The target was the Septum formation-related domain-containing protein of an Actinomycetes bacterium.

Target sequence: MRFRLTAASSVAIALAIGVSGCTTLGTLYEAYGPKPSATPIATPSFAPTGLIVLETGDCLDRAALEDDDRDTDPFVDCAEPHDLEVYVSYDLEGTREYPSVETIVADATAQCASYFTPFVGLDFGISILDFVFYYPTETSWAAGDRGVNCAVFDPYGSVEGTLKGAAY

Starting nanobody, numbered sequentially along its chain: QVQLQESGGGLVQPGGSLRLSCTASESLLRISFMGWYRQISGKERELVARIKIAGGLTDYSDSVKGRFTITRDNTKNTVYLQMNSLKRGDTAVYYCNAFLWADGKFKDIWGQGTQVTVSS

Predicted starting complex, target first:
């Protein structure tokens, strides 16, 4: 289960006018830049219910993140080998009714691709890097979760250090 | 659940050509990478060629560069491996692979494998 703690809903509404990707990208690119270390890298909570909160700048071990038993902490220091790096977090728009998974996937694919280029420093279509995203379930949506987290990975394996500006 | 159907293997003489096909049961647009791996008898499975579905970026092992070409046809949900100038060392079982994100997890989907034999 995932949820986002950001109150970005009002900002997202204002950015609806700037659905032009460039303005949105520029804003989120600066949010990525000198991300303060003081953003709590909340010790990821492996609550008995298995809630995991992802935030921009998180570096993750894939196997631990995907472990249904939640025996292993998926969060790792970005200087250490990791499989995923969260490069943008945003909220889906919508009402109480859960949009189809197809609708969510289409939106997240477009948004994550648009934020990828300024983060990595190379167009998504020509980079060997790729992204995945985490999105609300029907259950978490009913509880108010609207969050999407875009995470970048190298298909050849783990990386050390941030992929910001990696330009490959 | 994505499934992969492979075809195109067989017996060929050195210097010959084969074309492998791999058709996905769902749209390729749900797939990050597709590719071909091979297992030479007595060795570990190794990457041959891979294509990033978004944008079409390709990657090849050094042993096949210039001889093999991977392409995609999104309208047929199919990836092709054109293998030219085949050598005896290319004899292997070739596996199609799809790497995708679904249900909050990375998934590797494998084809059943197709035998390629290069022999005089």
């Amino acid at each position: 289960m995932r949820f986002r703690l950001t109150a970005a809903s009002s900002v997202a509404i204002a950015l609806a006018i700037g659905v032009s990707g460039c303005t949105t990208l520029g804003t989120l690119y600066e949010a990525y830049g000198p991300k303060p270390s003081a953003t709590p890298i909340a010790t990821p909570s492996f609550a008995p219910t298995g809630l995991i909160v992802l935030e921009t700048g998180d570096c993750l071990d894939r196997a631990a993140l995907e472990d249904d038993d939640r025996d292993t902490d998926p969060f790792v220091d970005c200087a250490e080998p990791h499989d995923l790096e969260v490069y943008v977090s945003y909220d889906l728009e919508g009402t109480r009714e859960y949009p189809s998974v197809e609708t969510i996937v289409a939106d997240a694919t477009a948004q994550c691709a648009s934020y990828f280029t300024p983060f990595v420093g190379l167009d998504f279509g020509i980079s060997i890097l790729d992204f995945v995203f985490y999105y609300p379930t029907e259950t978490s949506w009913a509880a108010g979760d609207r969050g999407v987290n875009c995470a970048v990975f190298d298909p050849y394996g783990s990386v050390e250090g941030t992929l910001k500006g990696a330009a490959y | 659940q994505v499934q992969l159907q492979e075809s195109g293997g067989g017996l060929v003489q050195p210097g010959g050509s084969l074309r492998l096909s791999c058709t996905a049961s769902e749209s390729l647009l749900r797939i990050s990478f597709m590719g071909w791996y091979r297992q030479i008898s007595g060795k570990e499975r190794e990457l041959v060629a891979r294509i990033k579905i978004a944008g079409g970026l390709t990657d090849y092992s050094d042993s096949v560069k210039g001889r093999f070409t991977i392409t995609r046809d999104n309208t047929k949900n199919t990836v092709y491996l054109q293998m030219n100038s085949l050598k005896r060392g290319d004899t292997a079982v070739y596996y199609c692979n799809a790497f995708l994100w679904a249900d909050g997890k990375f998934k590797d989907i494998w084809g059943q494998g197709t035998q390629v034999t290069v022999s005089s």

All structures and binding outcomes were computed, and none was measured.

## Position 52

The first design carried arginine in place of the binder's Lys52, which lay against the target's Phe124 and hydrogen-bonded to the backbone of Phe124, Ser127 and Leu129. The prediction: a far worse binder than the starting design. No reliable pose emerged, perhaps because a loop that surrounds lysine's compact ammonium group could not accommodate the broader guanidinium.

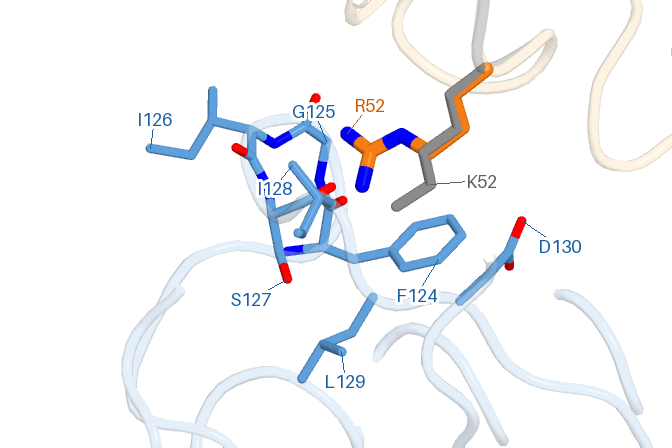
Arginine (orange) in place of Lys52 (gray), superimposed on the earlier pose, with target residues Phe124 to Asp130 in blue. Dashes in these pictures mark polar contacts in a single prediction; the text goes by what most predictions agree on, which may be fewer bonds.

## Positions 54 and 57

This design combined glycine in place of Ala54 with phenylalanine in place of Leu57. The old residues touched the target's Phe124 and Ile128, respectively. Introducing the pair increased predicted affinity, and the design became the current lead. In a shifted pose, Gly54 only grazed the target, Phe57 met its Ser127 and Ile128, and binder Gly56 formed a backbone hydrogen bond with target Gly125. Glycine may have let the backbones approach, although neither edit was tested alone.

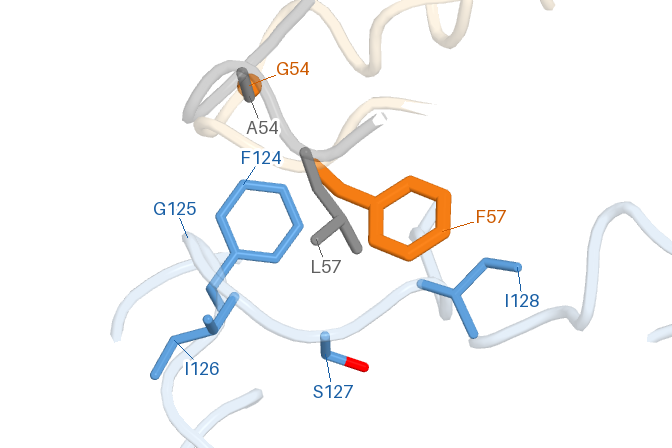
Glycine in place of Ala54 and phenylalanine in place of Leu57, beside target residues Phe124 to Ile128.

## Position 104

The next edit put methionine in place of Gly104, a CDR3 residue without a stable target contact. With this edit, recognition was predicted to improve, and the design became the current lead. Met104 lay against the target's Tyr134 and Tyr135, whose rings plausibly suited its flexible, nonpolar side chain. The pose also shifted: binder Arg30 gained a salt bridge to target Asp130 and contact with Phe131, binder Leu28 reached target Glu102, and binder Arg50 eased off target Tyr156.

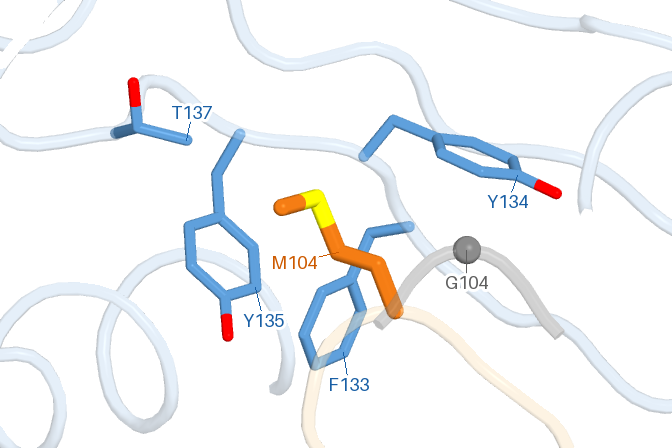
Methionine in place of Gly104, with target Phe133, Tyr134, Tyr135 and Thr137.

## Position 50

Glycine was tried in place of Arg50, which now only brushed the target's Pro155 and Tyr156. The computed result: a much worse binder, with no dependable pose. Such marginal contacts did not explain the loss; Arg50 may have supported neighbouring binder residues.

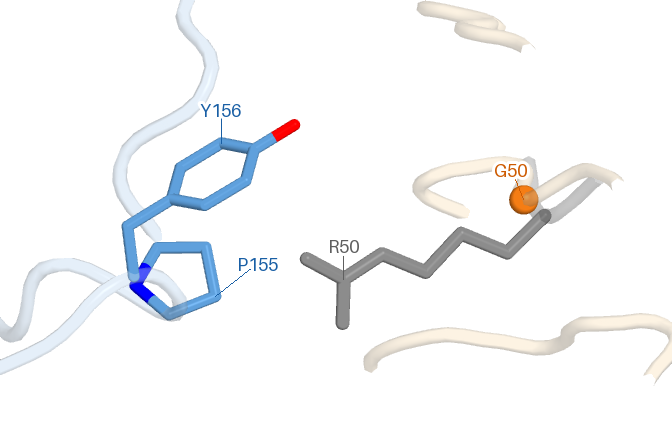
Glycine in place of Arg50, superimposed on the earlier pose, near target Pro155 and Tyr156.

## Lysine at position 30

This design had lysine in place of Arg30, which formed a salt bridge with the target's Asp130 and rested against Phe131 and Phe133. Introducing lysine decreased predicted affinity. Lys30 held no lasting contact, and binder Leu28 left target Glu102. Positive charge alone seemed insufficient, perhaps because arginine's flat guanidinium can both pair with a carboxylate and lie against aromatic rings.

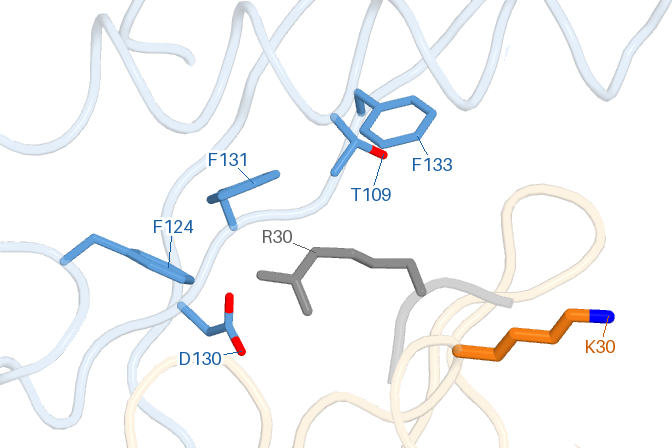
Lysine in place of Arg30, with target Asp130, Phe131 and Phe133.

## Position 106

Isoleucine was put in place of Phe106, which nestled among the target's Arg62, Leu84, Val132 and Phe153 and hydrogen-bonded through its backbone to Glu66. Recognition was then expected to deteriorate sharply. Ile106 lost Leu84 and the hydrogen bond while keeping the other partners, suggesting that a shorter, branched side chain could not fill the site as the ring had.

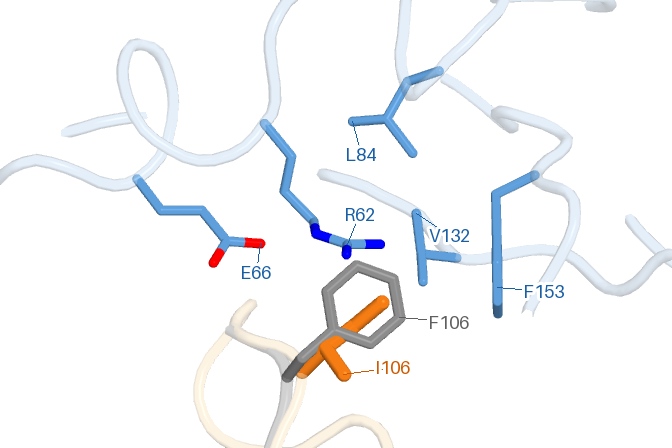
Isoleucine in place of Phe106, among target Arg62, Glu66, Leu84, Val132 and Phe153.

## Glycine at position 33

The next design carried glycine in place of Phe33, whose ring rested on the target's Pro155. The modelled outcome: a far worse binder. It could not be placed reliably on the target, possibly because removing the ring left a nonpolar gap and loosened CDR1.

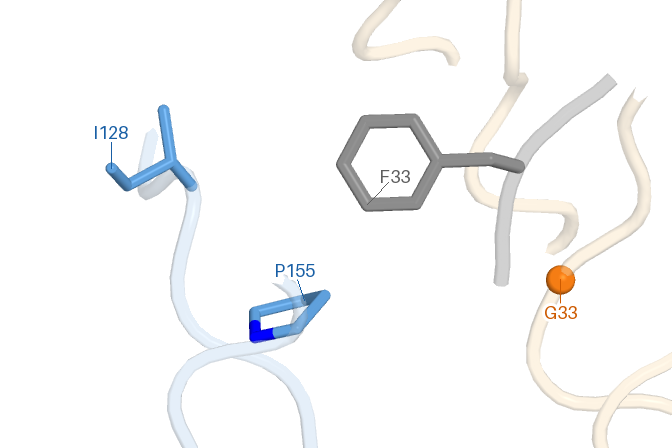
Glycine in place of Phe33, near target Ile128 and Pro155.

## Glycine at position 30

Glycine was also tried in place of Arg30, the partner of the target's Asp130, Phe131 and Phe133. The edit lowered predicted affinity. Gly30 made no stable contact, presumably for lack of a side chain, and packing was also lost between binder Leu28 and target Glu102, and between binder Asp59 and target Tyr156.

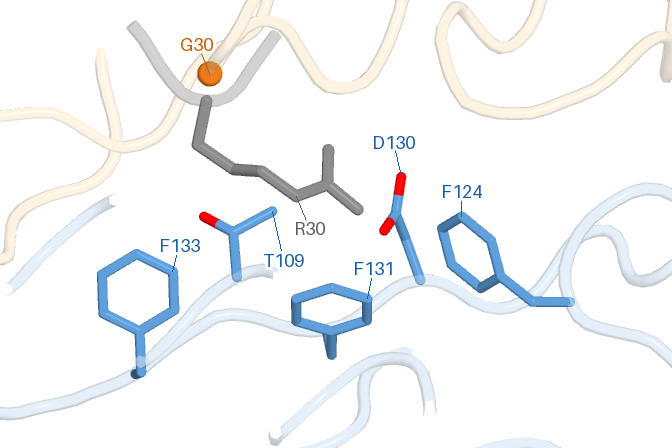
Glycine in place of Arg30, with target Asp130, Phe131 and Phe133.

## Serine at position 30

Serine in place of Arg30 put a small hydroxyl-bearing residue where arginine had engaged the same aspartate and aromatic rings. With this edit, recognition was predicted to decline. Ser30 found no steady partner, and binder Leu28 again left target Glu102. Although serine can hydrogen-bond to aspartate, it was probably too short to do so here.

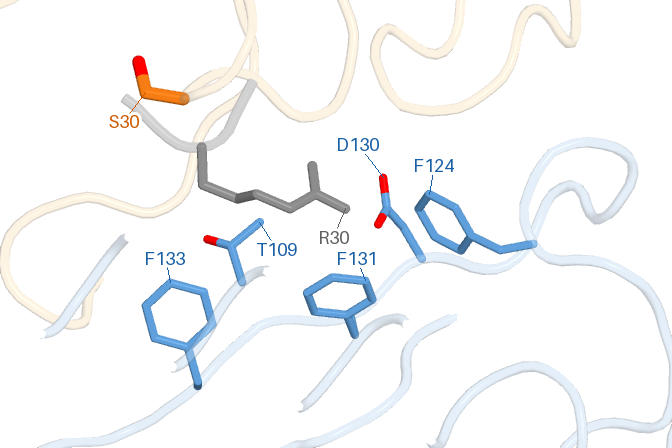
Serine in place of Arg30, with target Asp130, Phe131 and Phe133.

## Positions 99 and 103

This design paired proline in place of Phe99, which lay against the target's Phe153, with glutamine in place of Asp103, which skimmed its Tyr135. The prediction: a much poorer binder, without a credible pose. Proline removed an aromatic ring and may have distorted the base of CDR3, but its effect could not be separated from that of glutamine.

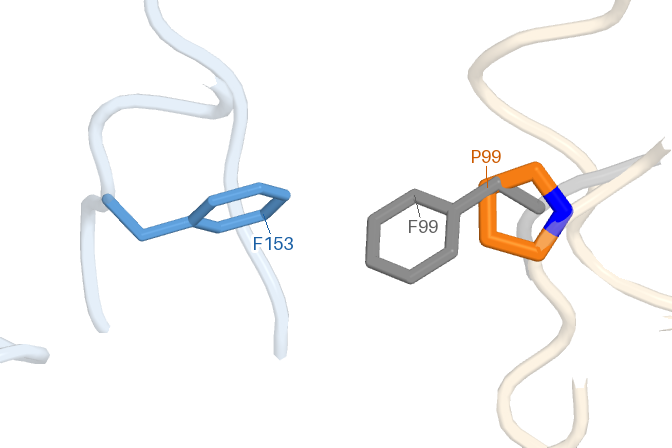
Proline in place of Phe99, superimposed on the earlier pose, beside target Phe153.

## Position 57

Alanine was put in place of Phe57, which in the current lead rested on the target's Ile128. Introducing alanine increased predicted affinity, and the edit was carried forward. Ala57 still touched Ile128, binder Arg30 gained target Thr109, and binder Leu29 replaced Leu28 against target Glu102. A methyl group apparently sufficed, and the reduced bulk may have let CDR1 settle more closely.

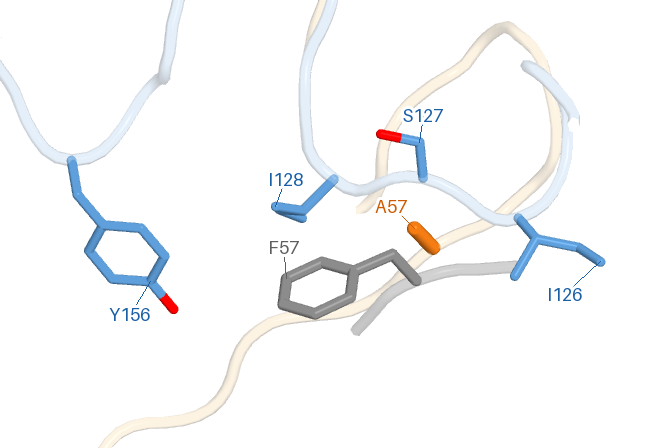
Alanine in place of Phe57, with target Ile126, Ser127, Ile128 and Tyr156.

## Positions 101 and 105

Tyrosine in place of Trp101 was combined with arginine in place of Lys105. Trp101 covered the target's Val132, Phe133 and Tyr134 and hydrogen-bonded to the Phe133 backbone, while Lys105 touched its Glu66 and formed a salt bridge with Asp68. With both edits, recognition was expected to deteriorate greatly. No reliable pose remained. Aromatic character and charge were conserved, so shape probably mattered at one or both positions.

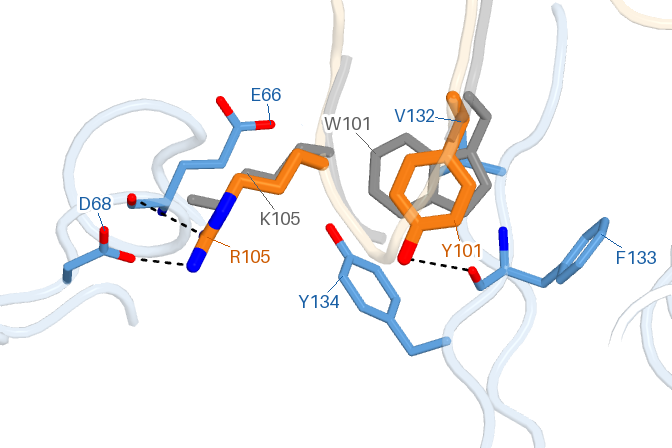
Tyrosine in place of Trp101 and arginine in place of Lys105, with target Glu66, Asp68 and Val132 to Tyr134.

## Positions 30 and 104

The next design had isoleucine in place of Arg30 and glycine in place of Met104. Arg30 by now touched the target's Thr109, Phe131 and Phe133, paired with Asp130 and hydrogen-bonded to the Phe131 backbone; Met104 lay on its Tyr134 and Tyr135. The computed result: a far worse binder. The pose moved, leaving Ile30 without a stable partner and Gly104 just grazing target Glu66. Both losses may have contributed.

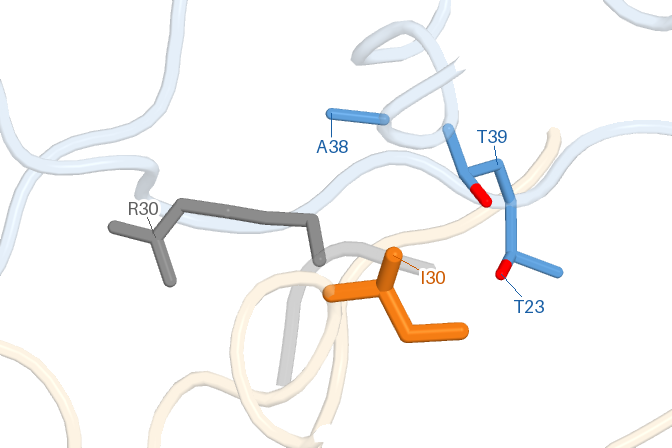
Isoleucine in place of Arg30, with the earlier binder superimposed on the new pose and target Thr23, Ala38 and Thr39 drawn.

## Position 59

Histidine was tried in place of Asp59, which both touched and hydrogen-bonded to the target's Tyr156. Introducing it greatly decreased predicted affinity. His59 stayed against the tyrosine but lost the hydrogen bond, suggesting that a well-placed acceptor mattered more than contact alone.

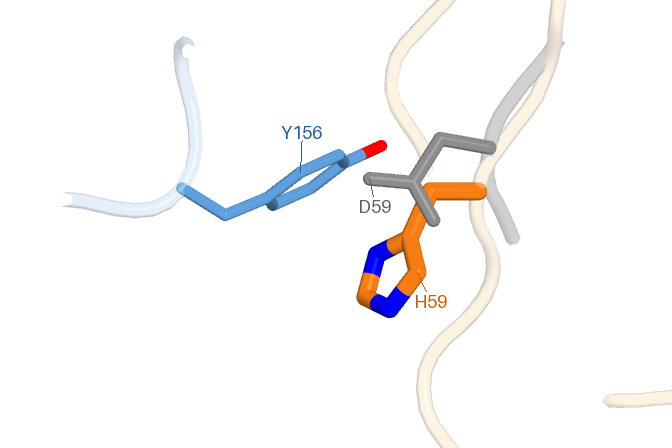
Histidine in place of Asp59, beside target Tyr156.

## Position 32

This design carried tyrosine in place of Ser32, which hydrogen-bonded to the target's Asp130. With this edit, recognition was predicted to worsen markedly. No trustworthy pose was found. Tyrosine kept a hydroxyl, but on a ring probably too large for the space serine had occupied.

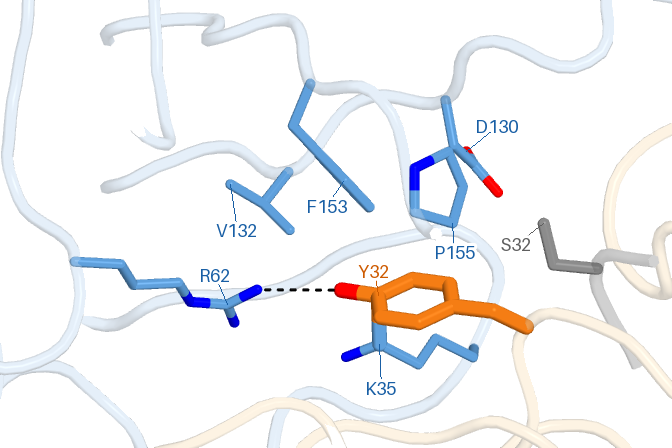
Tyrosine in place of Ser32, with target residues including Asp130, Val132, Phe153 and Pro155.

## Tryptophan at position 33

Tryptophan was put in place of Phe33, which now touched the target's Phe153 as well as Pro155. The modelled outcome: a worse binder. Trp33 kept Pro155 but exchanged Phe153 for Ile128, and binder Leu29 left target Glu102. Together with the glycine result, this suggested a site sized for phenylalanine.

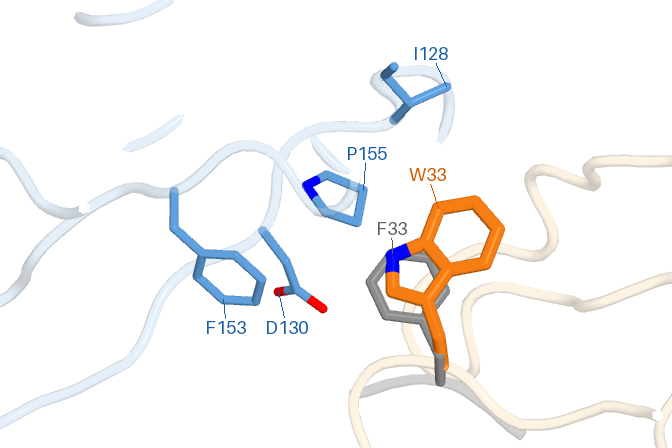
Tryptophan in place of Phe33, with target Ile128, Asp130, Phe153 and Pro155.

## Asparagine at position 30

Asparagine was tried in place of Arg30, which engaged the target's Thr109, Asp130, Phe131 and Phe133. The edit sharply reduced predicted affinity. In an altered pose, Asn30 had no persistent contact, binder Ser32 lost its hydrogen bond to target Asp130, and binder Leu29 left target Glu102. A short, neutral amide apparently could not reproduce arginine's combination of reach, charge and shape.

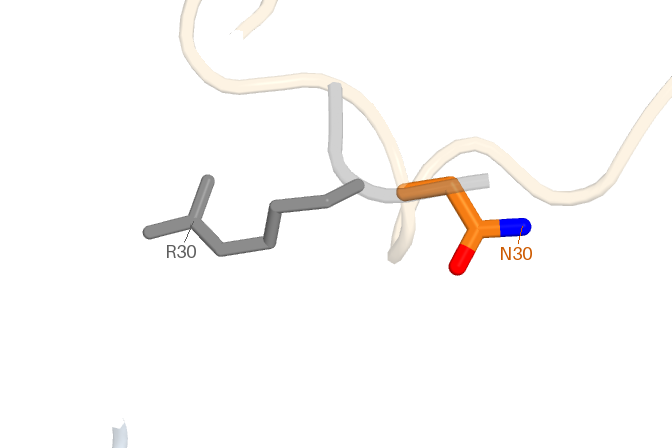
Asparagine in place of Arg30, with the earlier binder superimposed on the new pose and no target residue near enough to draw.

## Position 103

This design had glutamate in place of Asp103, which lightly touched the target's Tyr135. With this edit, recognition was expected to deteriorate. Glu103 still only brushed Tyr135, while binder Leu29 lost target Glu102, and binder Arg30 lost target Thr109 and its hydrogen bond to the Phe131 backbone. The local contacts did not explain these changes in CDR1.

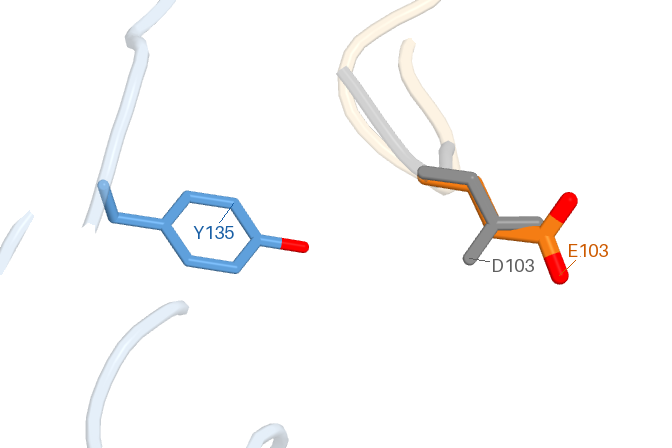
Glutamate in place of Asp103, beside target Tyr135.

## What the predictions favored

The best design overall carried glycine in place of Ala54, alanine in place of Leu57 and methionine in place of Gly104. It was predicted to bind far better than the starting nanobody, through a confidently modelled interface.

Final sequence: QVQLQESGGGLVQPGGSLRLSCTASESLLRISFMGWYRQISGKERELVARIKIGGGATDYSDSVKGRFTITRDNTKNTVYLQMNSLKRGDTAVYYCNAFLWADMKFKDIWGQGTQVTVSS

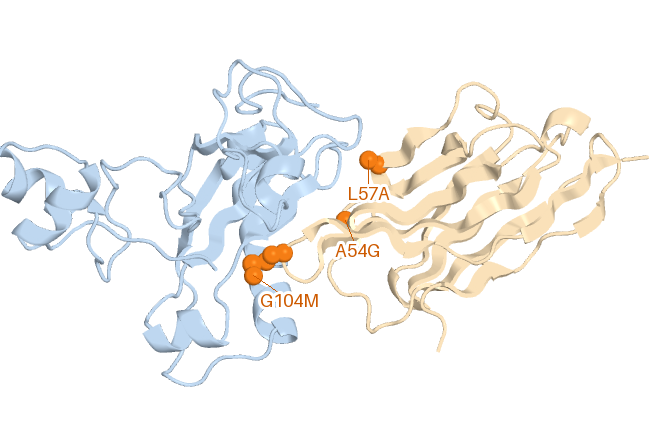
The final complex, with the target in pale blue, the binder in pale orange and side chains that differ from the start as orange spheres.

The predictions favored a binder that covered the target's exposed strands and adjoining loops with well-fitted nonpolar side chains: Phe33 and Phe99 on the target's Phe153, Trp101 along its Val132 to Tyr134, Phe106 reaching its Leu84, and Met104 on its Tyr134 and Tyr135. Around these, they favored specific polar partners: Arg30 and the small Ser32 for the target's Asp130, Lys52 for the backbone of its Phe124 to Leu129 loop, and Asp59 for its Tyr156. Lys105 paired with the target's Asp68, although, like Phe99 and Trp101, it was never edited alone. At binder position 57, alanine was preferred to phenylalanine.

The predictions disfavored every tested replacement of Arg30, added bulk at positions 32 and 33, loss of the ring at 33 or 106, and glycine at 50 despite that position's marginal contact. Even edits that preserved charge, at positions 30, 52 and 103, weakened predicted binding, so side-chain length and shape appeared to matter alongside chemical class.